Biochemist: What surface does this nanobody cover on its target, a bacterial DUF507 family protein?

Structural biologist: A helical face that mixes aromatic, aliphatic and charged side chains. The structures and binding outcomes here are all computed, not measured.

Biochemist: The target sequence is: MDSIKDIVLDIFRRYAYGAPEDIIDRIERTAGLELDAVTPENAEPFLEAVRVELSAVMEGWKATFVTGVLRQLINKRINV

The starting nanobody is: EVQLVESGGGLVQAGGSLRLSCVASGIDANLDLMAWYRQPPGNERDWVATIFGGNTFYADSVKGRFTVSRDNAKNTLYLQMNSLEPEDTATYYCWDELDNIWGQGTLVTVSS

Predicted structure:
Amino acid sequence: MDSIKDIVLDIFRRYAYGAPEDIIDRIERTAGLELDAVTPENAEPFLEAVRVELSAVMEGWKATFVTGVLRQLINKRINV
Amino acid sequence: EVQLVESGGGLVQAGGSLRLSCVASGIDANLDLMAWYRQPPGNERDWVATIFGGNTFYADSVKGRFTVSRDNAKNTLYLQMNSLEPEDTATYYCWDELDNIWGQGTLVTVSS
Repeated sequence: MDSIKDIVLDIFRRYAYGAPEDIIDRIERTAGLELDAVTPENAEPFLEAVRVELSAVMEGWKATFVTGVLRQLINKRINV
Repeated sequence: EVQLVESGGGLVQAGGSLRLSCVASGIDANLDLMAWYRQPPGNERDWVATIFGGNTFYADSVKGRFTVSRDNAKNTLYLQMNSLEPEDTATYYCWDELDNIWGQGTLVTVSS
């Protein structure tokens, strides 16, 4: 149950509380990529979209933190 | 394997202070993303604070009262808790998020 989708949702629930309810939809539009289609190989455009969209609704350091955590967790799955 | 051991819990009166320690052991542990959680009696674990790289992040309920720090030479994460309130009563856990390893917890009881 540790899909990239599950990782993203868990991290958002934990650290991106206060973001708009449609934040995932905004990120998908910005990335041109649905959350269900994210893979380790195409994750960087999605992560950039995360950083951009969260920066618009929260402090920049928080957006960078969430993006960095996601990158680290996704990279750990690749390097297993 | 990485192991985490918390200590420093105990009984303290409201308004008091405690410092919790979380000692990590294990070769090649990646401690770059560490967190404190707490589980009040009969409740779910709640996020308290996170340290990632050189940045710290706090739940609103503890901001200004709790401080996370790390001593890399000792592989130890600290939680300094000041101005303690009865609602801070909980078992406090440290979590190595990248390795998904939890400590055993240390009980903090704050009396009125």

Numbering runs sequentially along each chain, without an antibody scheme. The first step is F57V, in the binder's CDR2. What does Phe57 touch?

Structural biologist: That is unknown, since the starting design has no reliable pose. The swap is predicted to be helpful and becomes the template, our best design so far. Val57 rests against the target's Tyr15, Trp61 and Phe65, perhaps fitting among these rings more easily than a rigid phenyl.

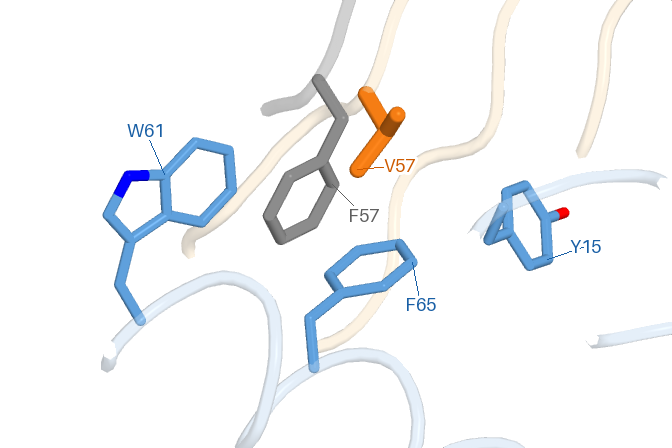
F57V beside target Tyr15, Trp61 and Phe65, with the old side chain gray, the new one orange and target residues blue. Throughout, dashed lines are the polar contacts of just the one model drawn; the text counts only contacts that most of the models share.

Biochemist: What about F52N, also in CDR2?

Structural biologist: Phe52 lies across the target's Phe65, Gly68, Val69 and Gln72. Replacing it is predicted to be harmful. Asn52 keeps Phe65 and Val69 and hydrogen-bonds to Gln72, but binder Trp47 loses target Arg14, and binder Asn55 loses Trp61. One hydrogen bond probably cannot replace the ring's broad packing.

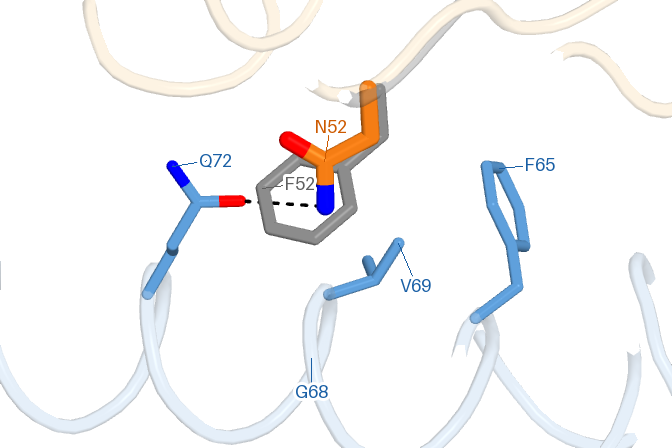
F52N with target Phe65, Gly68, Val69 and Gln72.

Biochemist: And L33I/E97G?

Structural biologist: Leu33, in CDR1, touches target Val69 and Leu73. Glu97, in CDR3, forms a salt bridge with target Arg14 and contacts Leu73, though it lies near the like-charged Asp10. The pair is predicted to be very harmful, leaving no dependable pose. Altered branching, the missing charge or both could be responsible.

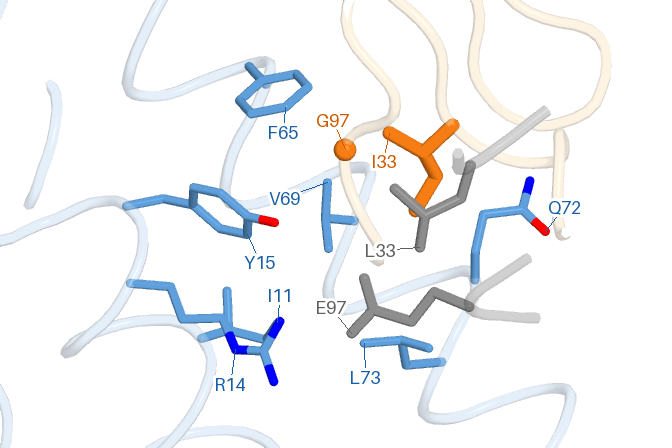
L33I/E97G with target residues including Arg14, Val69 and Leu73.

Biochemist: What does L33Q do?

Structural biologist: It replaces the leucine against target Val69 and Leu73, and is predicted to be strongly harmful. The binder has no convincing placement. A polar amide likely suits those hydrocarbon neighbours poorly.

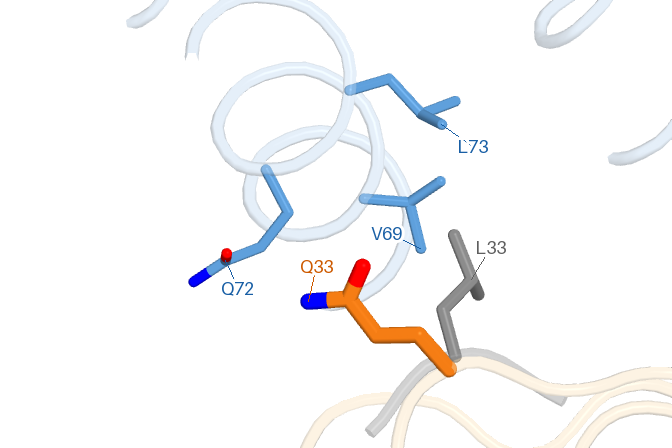
L33Q laid onto the template's pose, with target Val69, Gln72 and Leu73.

Biochemist: How about T56E, in CDR2?

Structural biologist: Thr56 only grazes target Trp61. The swap is predicted to be very harmful, with no trustworthy pose. So faint a contact does not explain that.

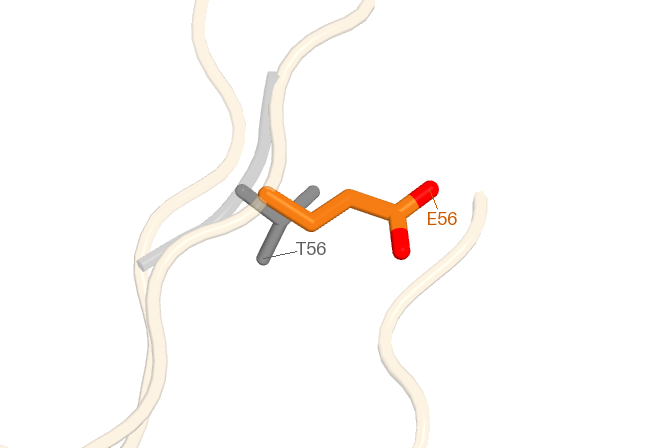
T56E, with no target residue close enough to draw.

Biochemist: And L98Y, in CDR3?

Structural biologist: Leu98 nestles against target Gln72 and Leu73. Tyrosine is predicted to be severely harmful here, and the pose becomes uncertain. Its larger, flat ring may not fit where leucine does.

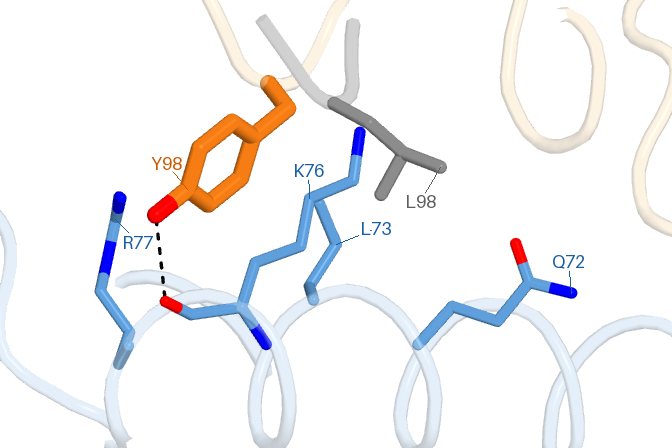
L98Y with target Gln72, Leu73, Lys76 and Arg77.

Biochemist: What happens with V57D?

Structural biologist: Val57 sits among the target's Tyr15, Trp61 and Phe65. Aspartate is predicted to be very harmful, and no clear pose survives. Shielding a carboxylate from water among those rings is probably costly.

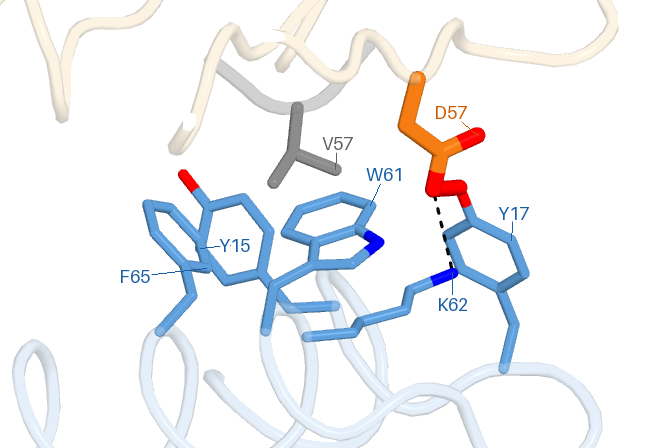
V57D with target residues including Tyr15, Trp61 and Phe65.

Biochemist: And L31M/V57M?

Structural biologist: Leu31, in CDR1, has no lasting target contact, while Val57 has its three aromatic partners. Together the swaps are predicted to be helpful, and both enter the template. Met31 still makes no consistent contact. Met57 keeps all three rings and also reaches target Lys62. A longer, flexible nonpolar chain may fill the site better, but neither swap is tested alone, so the credit cannot be assigned.

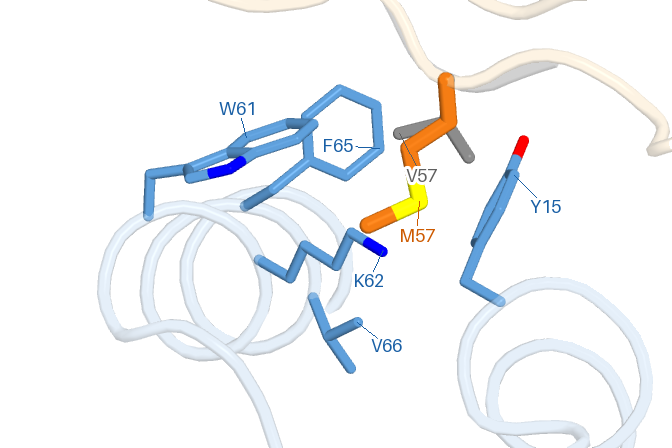
V57M with target Tyr15, Trp61, Lys62, Phe65 and Val66.

Biochemist: Then M57E?

Structural biologist: Met57 touches target Tyr15, Trp61, Lys62 and Phe65. Glutamate is predicted to be strongly harmful, with no reliable docking. It has similar reach, so its charge is the likely problem, as with aspartate, despite the nearby lysine.

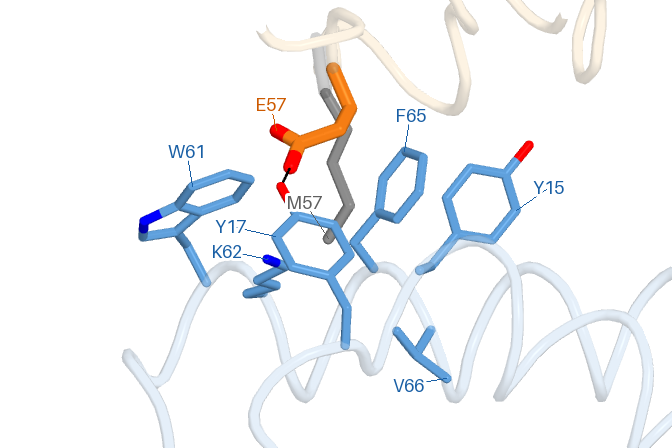
M57E with target residues including Tyr15, Trp61, Lys62 and Phe65.

Biochemist: What about A29S, in CDR1?

Structural biologist: Ala29 makes no persistent contact with the target. The swap is predicted to be harmless, performing about the same, and the template keeps alanine. Ser29 also stays out of contact, which probably explains the indifference.

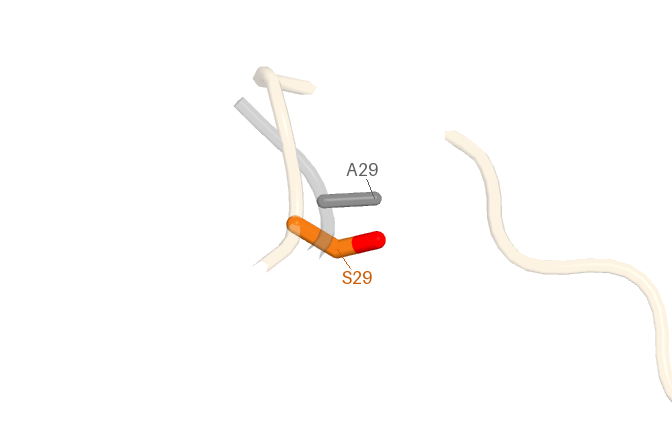
A29S, with no target residue near enough to show.

Biochemist: And L33V/F52S?

Structural biologist: Leu33 meets target Val69 and Leu73, and Phe52 spans Phe65, Gly68, Val69 and Gln72. This combination is predicted to be harmful. Val33 touches only Gln72, and Ser52 only Phe65. Binder Thr50 also loses its packing against target Tyr15, and binder Asn55 leaves Trp61. Binder Lys63 moves away from the like-charged target Lys62, evidently without making up the loss. Shrinking both residues probably leaves the hydrophobic patch underfilled, though their shares cannot be separated.

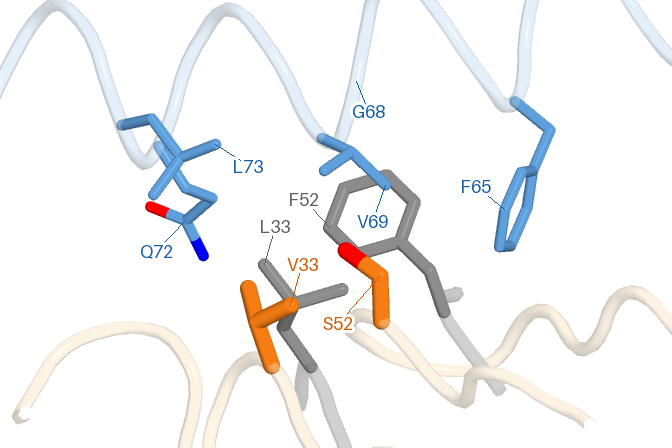
L33V/F52S with target Phe65, Gly68, Val69, Gln72 and Leu73.

Biochemist: What does T50D do in CDR2?

Structural biologist: Thr50 hydrogen-bonds to target Tyr15 and leans on both Tyr15 and Phe65. Aspartate is predicted to be helpful and joins the template. Asp50 gives up Phe65, keeps both interactions with Tyr15 and adds a salt bridge to target Arg14. Here a carboxylate has a positive partner and a hydrogen-bond donor, which likely offset the cost of shedding water.

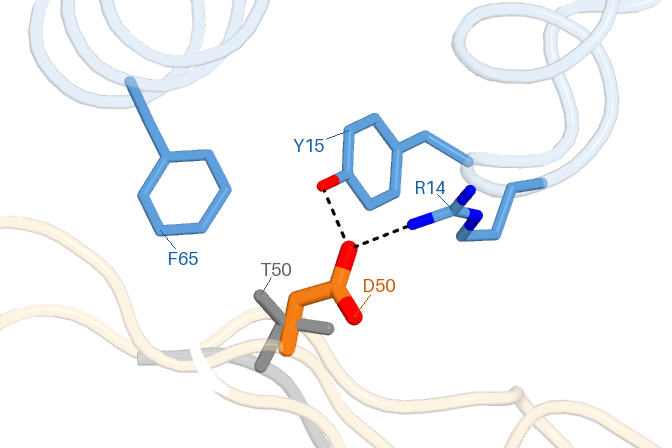
T50D with target Arg14, Tyr15 and Phe65.

Biochemist: How does F52N fare on this template?

Structural biologist: Phe52 still covers target Phe65, Gly68, Val69 and Gln72. Again the swap is predicted to be harmful. Asn52 touches Phe65 and hydrogen-bonds to Gln72 and the Gly68 backbone. Binder Asp32 gains a hydrogen bond to Gln72, binder Leu98 reaches target Lys76, and binder Glu97 moves away from Asp10. But Asp50 no longer packs against Tyr15, nor Asn55 against Trp61. The extra polar contacts seem to be worth less than the lost packing.

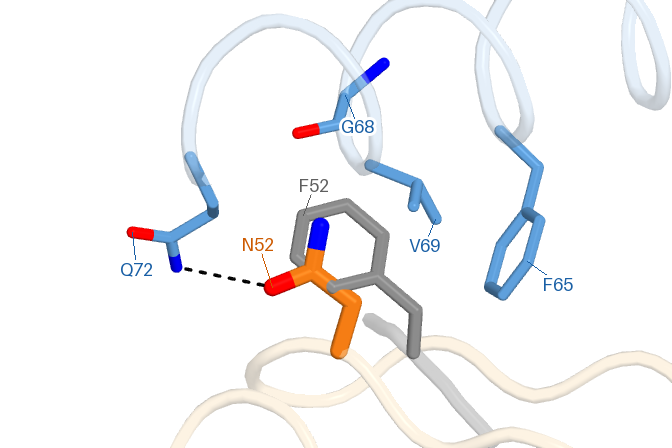
F52N with target Phe65, Gly68, Val69 and Gln72.

Biochemist: And L98G?

Structural biologist: Leu98 contacts target Gln72 and Leu73. Glycine is predicted to be very harmful, leaving the binder without a credible pose. It removes the side chain and may loosen the loop. Together with the tyrosine result, this suggests that the site needs something of leucine's size and shape.

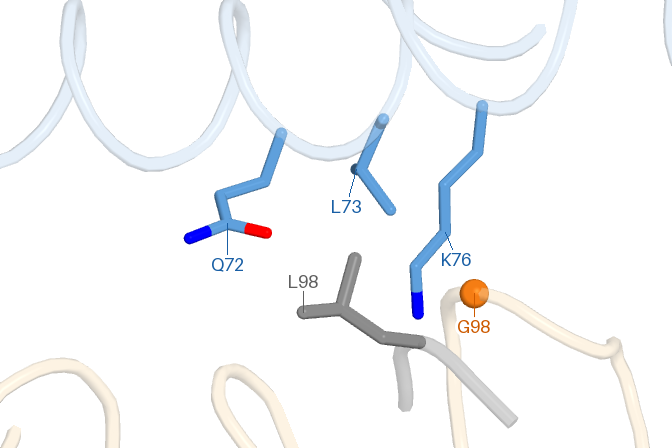
L98G with target Gln72, Leu73 and Lys76.

Biochemist: What about E97I?

Structural biologist: Glu97 pairs with target Arg14 and touches Leu73, close to Asp10. Isoleucine is predicted to be severely harmful, and the pose is no longer reliable. It could offer nonpolar contact but no salt bridge, so that bridge probably outweighs any repulsion from Asp10.

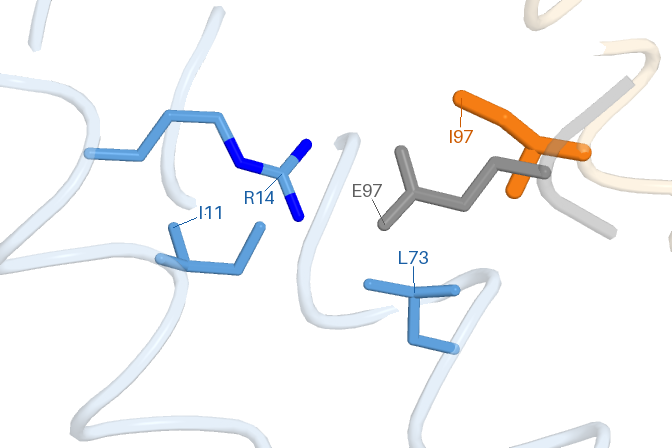
E97I laid onto the template's pose, with target Ile11, Arg14 and Leu73.

Biochemist: And E97G on its own?

Structural biologist: It removes the same glutamate from beside target Arg14, Leu73 and Asp10, and is predicted to be very harmful too, with no dependable pose. Both replacements lack the charge, the likely common cause. E97G could therefore account for the L33I/E97G result, leaving the effect of L33I unknown.

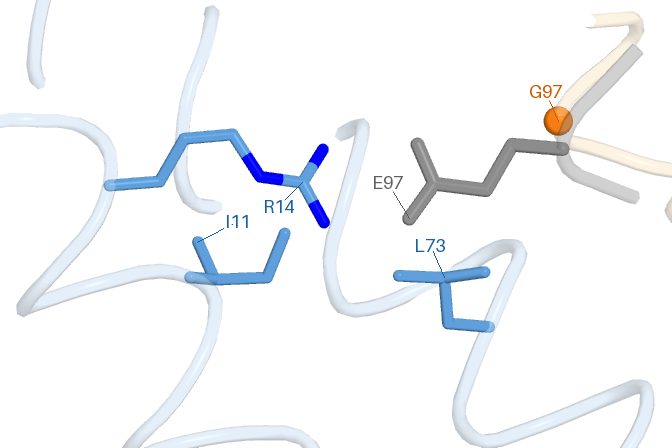
E97G laid onto the template's pose, with target Ile11, Arg14 and Leu73.

Biochemist: Which design comes out best?

Structural biologist: The one carrying L31M/T50D/F57M. It is predicted to be far better than the start and has a confidently modelled interface.

Its sequence is: EVQLVESGGGLVQAGGSLRLSCVASGIDANMDLMAWYRQPPGNERDWVADIFGGNTMYADSVKGRFTVSRDNAKNTLYLQMNSLEPEDTATYYCWDELDNIWGQGTLVTVSS

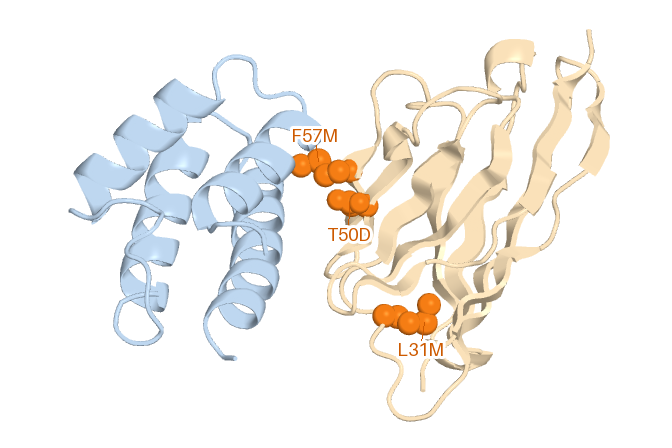
The whole final complex, with the target pale blue, the binder pale orange and side chains that differ from the start as orange spheres.

Biochemist: So what does this target want from a binder?

Structural biologist: The predictions favor close-fitting nonpolar side chains alongside acids with well-placed partners. On the binder, that means flexible Met57 among the target's Tyr15, Trp61 and Phe65, aromatic Phe52 over Phe65, Gly68 and Val69, and Leu33 and Leu98 around Leu73. Binder Asp50 and Glu97 both pair with target Arg14. Supporting contacts, never swapped themselves, come from binder Trp47 on Arg14 and Tyr15, Asn55 on Trp61 and Phe65, and Asp99 in a salt bridge with Lys76.

At binder positions, the predictions argue against acids or phenylalanine at 57, glutamate at 56, glutamine at 33, small polar residues at 52, much larger or smaller residues at 98, and losing the acid at 97.